Biochemist: The target is peptide deformylase from Rhodospirillales: MAIKPILRMGHPVLSRVADPVPDPTAPEIAALVADLKDSLAAVGGTGLAAPQIGVPLRVVIFAAPAHRLTGRPDDPEQPLTAIVNPVIEPLGDAKTLGWEGCLSIPGMRGEVPRHDRIRYHGYALDGSRIDRTVGGFHARIVQHEFDHLDGLLYPARMVDMSRFGFTEEMVAAGAVAPFPQPVKAVS

The starting nanobody is: QVQLVESGGGVVQPGRSLRLSCAASGSISLIDIMGWYRQAPGKQRELVASINTRNGYTNYADSVKGRFTISRDNSKNTMYLQMNSLKPEDTAVYYCYAELIFAGVGLGSKEDSYWGQGTQVTVSS

A model of the two together, with the target as the first chain:
């Protein structure tokens, strides 16, 4: 078990499609999850994907903390958990905007549209199946972390780049301070 | 910056009540969630209660449900924890907590969250 360096945006492993895990119960997968947990605990956060510590395998850990509950029944808390070989399906067409940050893009935040509801499934370390239908913050975390397995970071999902900046500056200003956008040419 | 200042702690007998206050100042319009955590000696910090500032939804730890009530007064930028029917196991340092709207997925509460200094609550005869 070890704390691993977190790779930053621009590193080639972060843009690679991660490889499937043949056996979720293999001891090396349990060791990988332990490294993910140690690395996440060292820096803080709600999730971490194996590519972010340099391992291009389809393994993610994440949590949906209880203090984030909004009363929405399909948005339950989730203690820190690992999921192997996950698959995600959007449910319905609704998307919601929410702020995201990434350990691979330190100090910044962006407002990202995500599917409001999803179904996701995969395997736990004991080989049992995980299969959940969720919305809200839980769904957002899952979409964020699973994107890492396909080589995607959250700026790739953003639609309004004026909602992207350094957290310290936005907090100091006491508001989101959008920067000017280029004038669009309309055909 | 957000600053949080707790008050209202003290020593009380079992079965009695205390009311904790948390005054917030600074960039308070950015606060998305407020709450109370506690830490007993030799134990990990645990969530006691939280309130979503946008829709007012409250959540409580099972150990305090029915006895504790979280509330806020927006005109004073103050959050309260009413603690009734106190038990010796409620003895802990209680921390006010706030999380900004920028607290995103993939990042911990460290960069987007603020903590008070803590107030001691001791329940003993």
């Amino acid at each position: 078990m070890a704390i691993k360096p977190i790779l930053r945006m621009g590193h080639p492993v972060l843009s690679r499609v991660a490889d499937p895990v043949p056996d979720p119960t293999a001891p090396e997968i349990a060791a990988l999850v332990a490294d993910l947990k140690d690395s996440l605990a060292a820096v803080g956060g709600t999730g971490l994907a194996a590519p972010q510590i340099g391992v291009p395998l389809r393994v993610v850990i994440f949590a949906a903390p209880a203090h984030r509950l909004t009363g929405r029944p399909d948005d339950p808390e989730q203690p820190l958990t690992a999921i192997v070989n996950p698959v995600i399906e959007p449910l319905g067409d609704a998307k919601t905007l929410g702020w995201e940050g990434c350990l691979s893009i330190p100090g910044m935040r962006g407002e990202v549209p995500r599917h409001d509801r999803i179904r996701y499934h995969g395997y736990a370390l004991d080989g049992s199946r995980i299969d959940r239908t969720v919305g809200g913050f839980h769904a957002r975390i899952v979409q964020h972390e699973f994107d890492h397995l396909d080589g995607l970071l959250y700026p790739a999902r953003m639609v309004d780049m004026s909602r992207f900046g350094f957290t310290e500056e936005m907090v100091a200003a006491g508001a989101v301070a959008p920067f000017p956008q280029p004038v669009k040419a309309v055909s | 910056q957000v600053q949080l200042v707790e008050s209202g702690g003290g020593v009380v007998q079992p079965g009695r009540s205390l009311r904790l206050s948390c005054a917030a100042s600074g960039s308070i319009s950015l606060i998305d969630i407020m709450g109370w955590y506690r830490q007993a000696p030799g134990k990990q910090r645990e969530l006691v209660a939280s309130i979503n500032t946008r829709n007012g939804y409250t959540n409580y730890a099972d150990s305090v449900k029915g006895r504790f009530t979280i509330s806020r007064d927006n005109s004073k930028n103050t959050m309260y924890l009413q603690m009734n029917s106190l038990k010796p196991e409620d003895t802990a340092v209680y921390y006010c907590y706030a999380e900004l709207i920028f607290a995103g997925v993939g990042l911990g509460s460290k960069e987007d969250s603020y903590w008070g200094q803590g107030t001691q609550v001791t329940v003993s005869s």

How does it sit?

Structural biologist: Structures and binding outcomes here are all computed, not measured. Numbering runs sequentially along each chain. In CDR3, Phe102 lies against target Trp99 and Met170, and Val105 reaches target His144. Binder Ile33, Tyr37, Tyr97 and Glu99 surround target His67, while CDR2 covers target Leu69 to Gly71.

Biochemist: Take binder isoleucine 101 to alanine and tyrosine 114 to leucine. The originals graze target Trp99 and Val171, respectively. Which way does binding move?

Structural biologist: Sharply downward, in the prediction. No reliable pose emerges, which such light contacts don't explain. The start remains our reference, the best design so far.

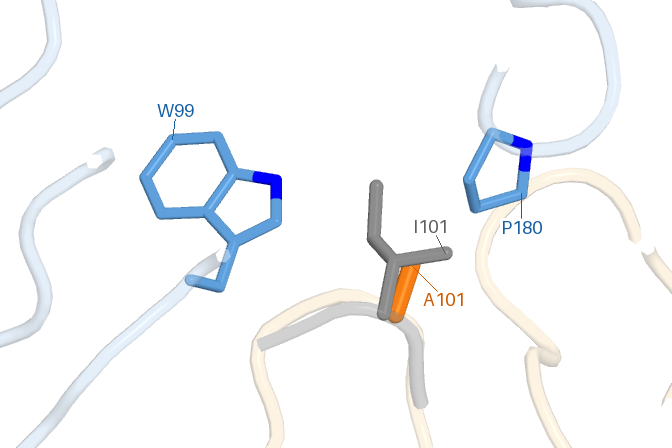
Isoleucine 101 to alanine near target Trp99, with the old side chain gray, the new orange and target residues blue. The close-ups each come from a single predicted structure, whose polar contacts are dashed; the text follows the consensus of the predictions, so the two can differ.

Biochemist: Tyr57 rests on target Leu69 to Gly71, and Gly106's backbone hydrogen-bonds to target Thr46. Do tyrosine 57 to arginine and glycine 106 to glutamate favour complex formation?

Structural biologist: It is predicted to be strongly disfavoured, with no dependable pose. Lost ring packing or an acid near target Glu145 could be responsible.

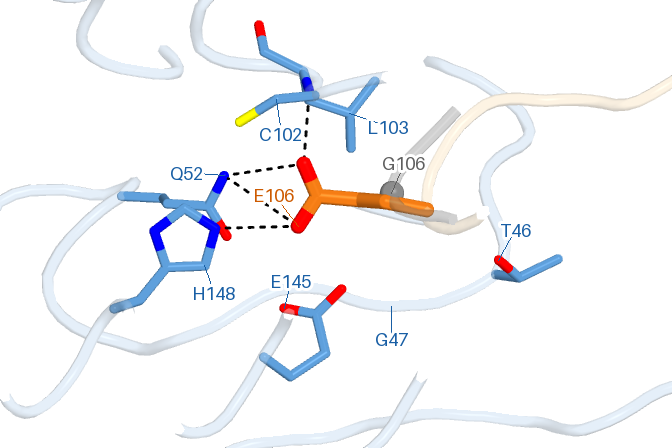
Glycine 106 to glutamate near target Thr46 and Glu145.

Biochemist: Keep or cut tyrosine 97 to glycine, glycine 106 to threonine and tyrosine 114 to tryptophan? Tyr97 packs against and hydrogen-bonds to target His67.

Structural biologist: Cut; predicted binding worsens. Thr106 adds hydrogen bonds to target Gly101 and His144, and Trp114 still grazes Val171, but Gly97 loses His67, perhaps outweighing the gains.

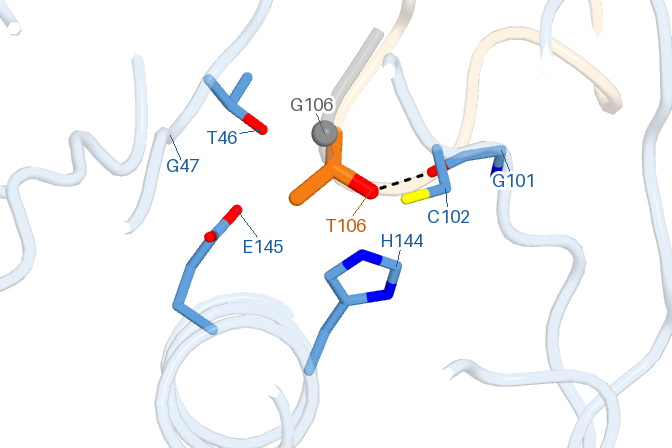
Glycine 106 to threonine near target Gly101 and His144.

Biochemist: Characterise valine 105 to threonine, glycine 106 to arginine and leucine 107 to asparagine. Val105 contacts target Ile141 and His144; Leu107 covers target Gly101 to Leu103.

Structural biologist: Favourable: modelled binding improves, and this candidate becomes the reference. Arg106 takes over leucine's patch, despite nearby target Arg109. Asn107 moves to target Gly45 and Thr46, while Thr105 hydrogen-bonds to target Thr46 and Gly101. The rearranged loop may fit better, though no single edit can be credited.

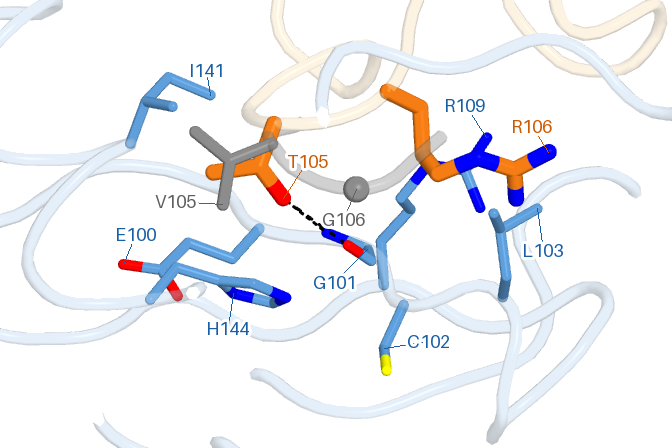
Valine 105 to threonine and glycine 106 to arginine near target Gly101, Arg109 and His144.

Biochemist: Binder Glu99 hydrogen-bonds to target His67 and forms a salt bridge with Arg68. Would glutamate 99 to asparagine with tyrosine 114 to glycine bind better or worse?

Structural biologist: Far worse than the reference, as modelled, with no convincing placement. Losing the charge pair is a plausible cause.

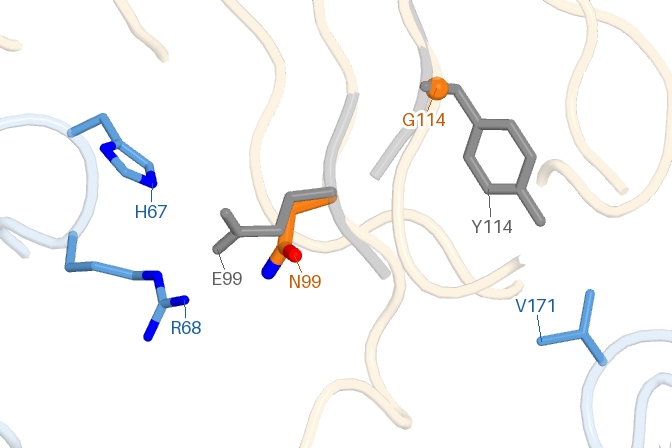
Glutamate 99 to asparagine and tyrosine 114 to glycine, laid onto the earlier pose near target His67, Arg68 and Val171.

Biochemist: Would I regret ordering isoleucine 33 to leucine, tyrosine 97 to phenylalanine and glutamate 111 to alanine? Ile33 meets target His67 and Arg68, Tyr97 now brushes His67, and Glu111 touches Thr167 and Glu168.

Structural biologist: Probably; expected binding gets much worse. The pose is uncertain, and even conservative swaps may disturb the fit around His67.

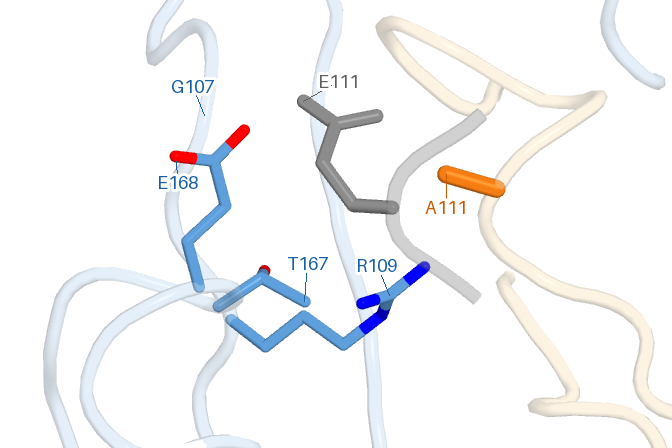
Glutamate 111 to alanine near target Thr167 and Glu168.

Biochemist: Which direction for tyrosine 57 to leucine and serine 109 to methionine? Binder Ser109 hydrogen-bonds to target Arg109.

Structural biologist: Steeply downward, by prediction. Met109 loses that bond, Leu57 only skims target Thr70, and neighbouring CDR2 contacts disappear, suggesting the ring supports that patch.

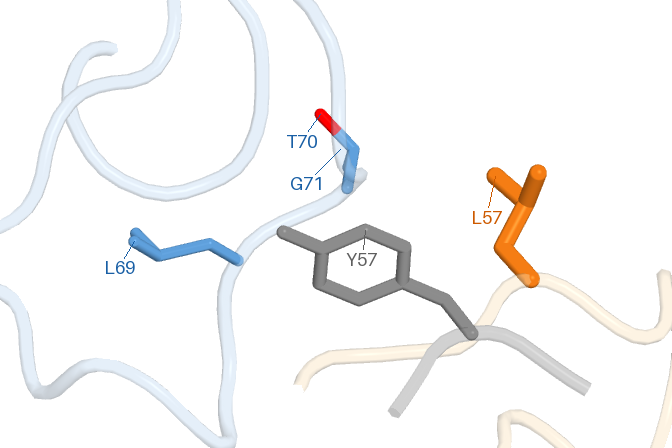
Tyrosine 57 to leucine near target Leu69, Thr70 and Gly71.

Biochemist: Is the complex favoured by threonine 105 to proline and asparagine 107 to serine? Thr105 bonds to target Thr46 and Gly101, Asn107 to Gly45.

Structural biologist: Favoured, computationally, making this the new reference. Pro105 gains a backbone-to-backbone bond with target Thr46, Ser107 hydrogen-bonds to target His67, and binder Asp32 pairs with target Arg68. Proline may steady the loop.

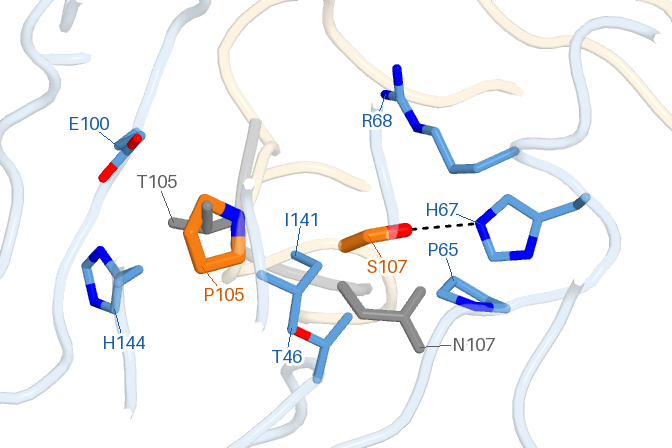
Threonine 105 to proline and asparagine 107 to serine near target Thr46, His67 and His144.

Biochemist: Your call on asparagine 59 to isoleucine and alanine 103 to leucine? Asn59 contacts target Leu69; Ala103 brushes target Arg68, Trp99 and Gly101.

Structural biologist: Cut; predicted binding worsens greatly, without a trustworthy pose. Leucine might crowd the loop.

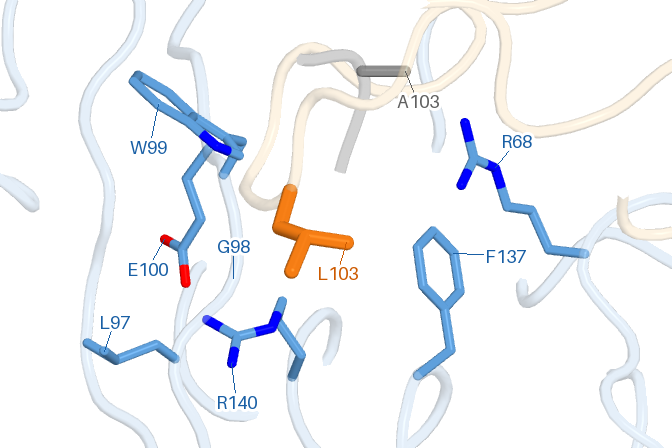
Alanine 103 to leucine, laid onto the earlier pose near target Arg68 and Trp99.

Biochemist: Characterise leucine 30 to phenylalanine, serine 50 to aspartate and arginine 106 to serine. On the target, Leu30 touches Val171, Ser50 touches His67, and Arg106 bonds to the Val43 and Gly44 backbone.

Structural biologist: Very unfavourable for modelled binding, and no clear pose results. Serine probably cannot span arginine's contacts, though the other edits may contribute.

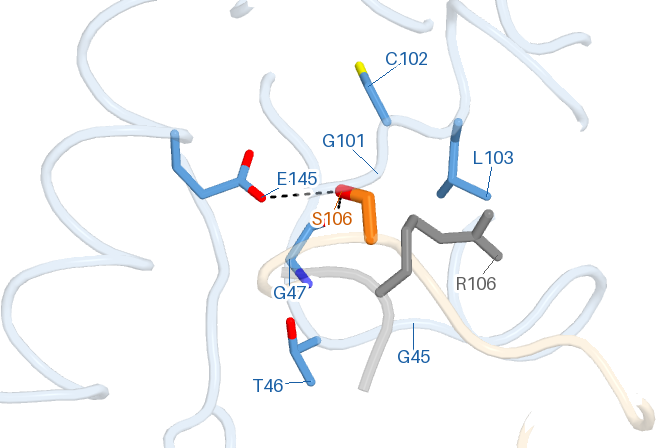
Arginine 106 to serine near target Gly101, Cys102 and Leu103.

Biochemist: Better or worse with isoleucine 101 to glycine and serine 109 to arginine? Ile101 now rests on target Trp99; Ser109 grazes target Arg109.

Structural biologist: Predicted far worse than the reference, with uncertain placement. Glycine may loosen the loop, or the two arginines may repel.

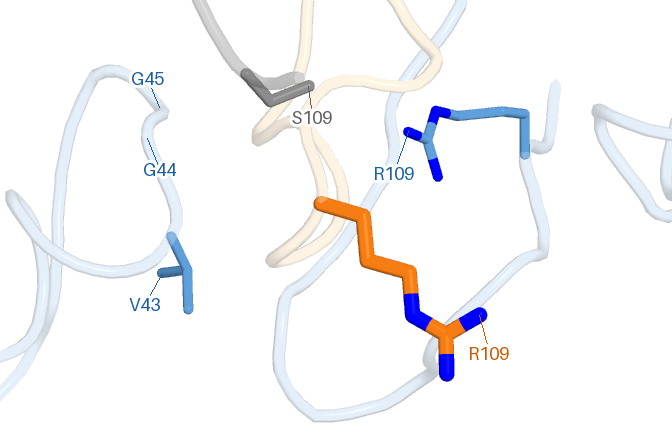
Serine 109 to arginine, laid onto the earlier pose near target Val43 and Arg109.

Biochemist: Would I regret aspartate 32 to asparagine and tyrosine 57 to serine? The originals hold target Arg68 and the Leu69 loop.

Structural biologist: Probably; computed binding falls a long way. Neither replacement keeps a steady contact, so charge, ring packing or both seem to matter.

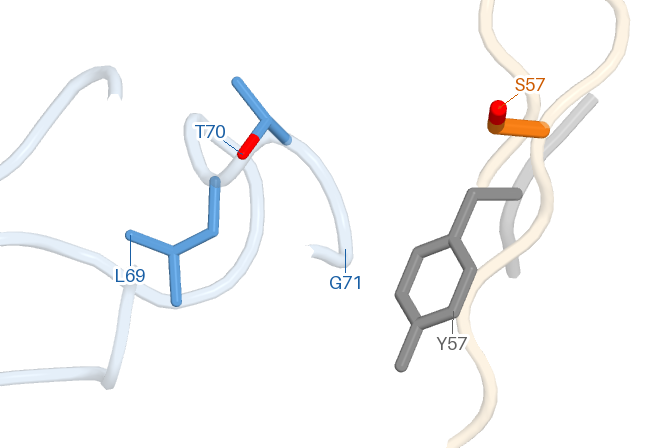
Tyrosine 57 to serine near target Leu69, Thr70 and Gly71.

Biochemist: Which way for tyrosine 97 to asparagine and tyrosine 114 to glutamate? Tyr97 lies against target His67; Tyr114 skims Val171.

Structural biologist: Far downward, as predicted. Both contacts vanish, as does binder Tyr37's bond to His67, suggesting a loosened grip on that histidine.

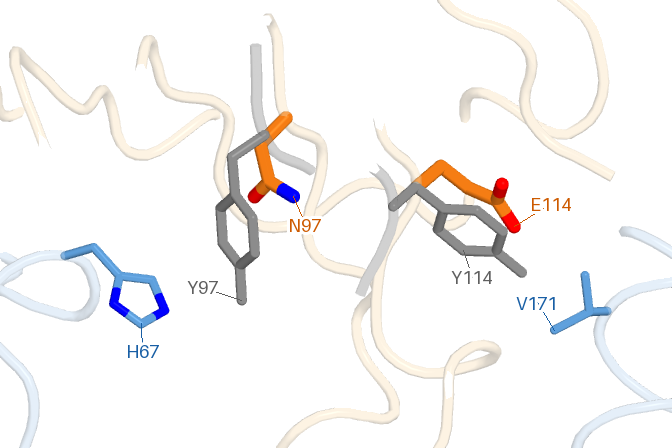
Tyrosine 97 to asparagine and tyrosine 114 to glutamate near target His67 and Val171.

Biochemist: Do aspartate 32 to phenylalanine, tyrosine 97 to glycine and serine 109 to aspartate favour the complex? The originals meet target Arg68, His67 and, lightly, Arg109.

Structural biologist: It is heavily disfavoured in the model. Asp109 gains a salt bridge to target Arg109, apparently too little to offset losing the Arg68 bridge and tyrosine's packing on His67.

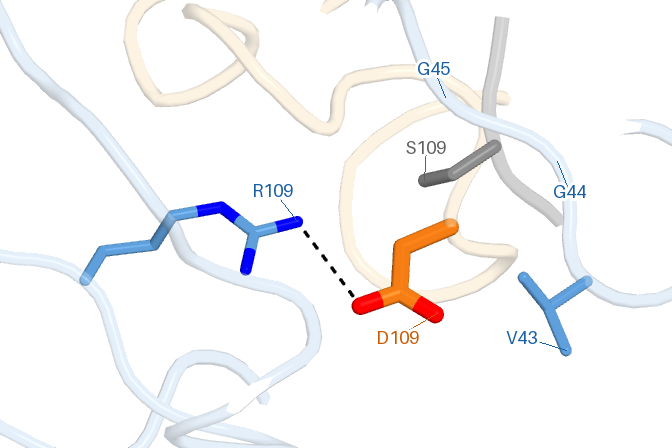
Serine 109 to aspartate near target Gly44 and Arg109.

Biochemist: Keep or cut tyrosine 57 to asparagine, tyrosine 97 to asparagine and tyrosine 114 to phenylalanine? These face target Thr70, His67 and Val171.

Structural biologist: Cut; expected binding is much poorer. Asn57 hydrogen-bonds to Thr70's backbone, but the other two lose contact. One polar bond seems a poor substitute for aromatic packing.

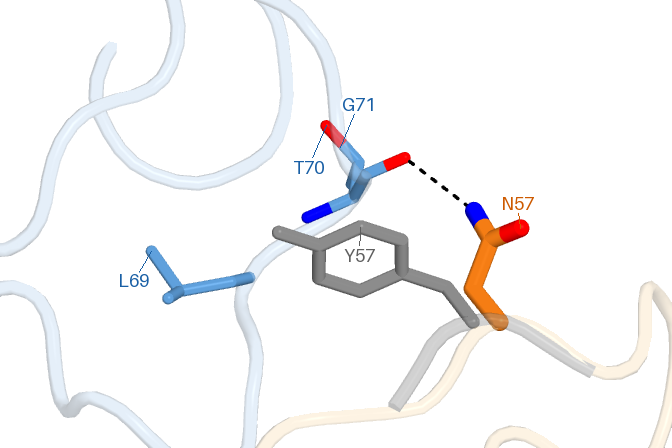
Tyrosine 57 to asparagine near target Leu69, Thr70 and Gly71.

Biochemist: Characterise leucine 30 to isoleucine, serine 50 to arginine and asparagine 59 to serine. The originals touch target Val171, His67 and Leu69.

Structural biologist: Unfavourable: predicted binding suffers badly, and the candidate has no reliable pose. Arginine may be too bulky beside His67.

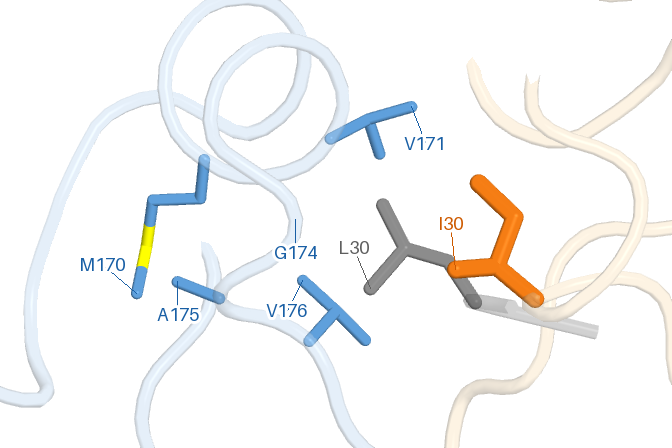
Leucine 30 to isoleucine near target Val171, Gly174 and Ala175.

Biochemist: Better or worse with serine 29 to glutamine and glycine 104 to phenylalanine? Ser29 bonds to target Gly174's backbone; Gly104 brushes target Thr46, Trp99 and Phe137.

Structural biologist: Much worse than the reference, by prediction. Gln29 keeps the bond and Phe104 packs against target Phe137 and His144, but binder Arg106 loses target Gly101 and Cys102, and Tyr97 loses His67. The new ring may displace the loop.

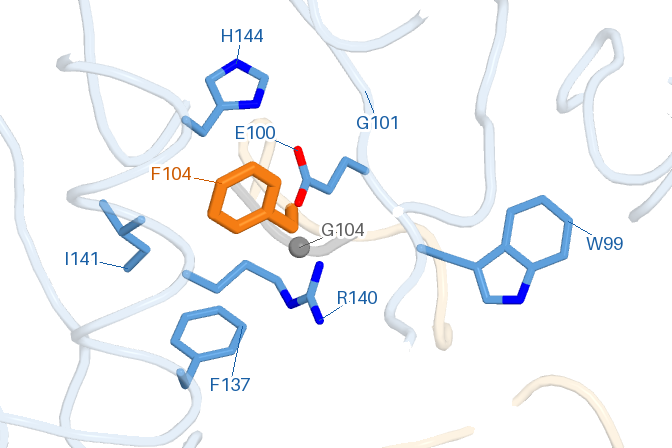
Glycine 104 to phenylalanine near target Phe137, Ile141 and His144.

Biochemist: Which design comes out best?

Structural biologist: The one carrying valine 105 to proline, glycine 106 to arginine and leucine 107 to serine. It has a confidently modelled interface and is predicted to bind far better than the start: QVQLVESGGGVVQPGRSLRLSCAASGSISLIDIMGWYRQAPGKQRELVASINTRNGYTNYADSVKGRFTISRDNSKNTMYLQMNSLKPEDTAVYYCYAELIFAGPRSGSKEDSYWGQGTQVTVSS

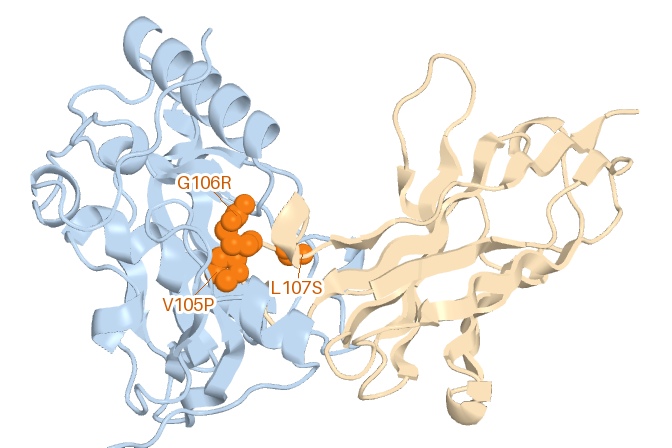
The final complex, with the target pale blue, the binder pale orange and side chains differing from the start as orange spheres.

Biochemist: What does this target want from a binder?

Structural biologist: The predictions favour a CDR3 with compact Pro105 against target Thr46 and His144, long Arg106 across target Gly101 to Leu103, and small, polar Ser107 at target His67. Binder Phe102, never edited, supplies hydrophobic packing.

They also favour keeping binder Tyr57 on the target's Leu69 loop, Tyr97 against His67, and the acids Asp32 and Glu99 beside Arg68. They discourage stripping those rings or charges, shrinking binder Ile101, putting charge at binder position 50, or adding bulk at 103 or 104. Every candidate combines edits, so each of these preferences is an inference.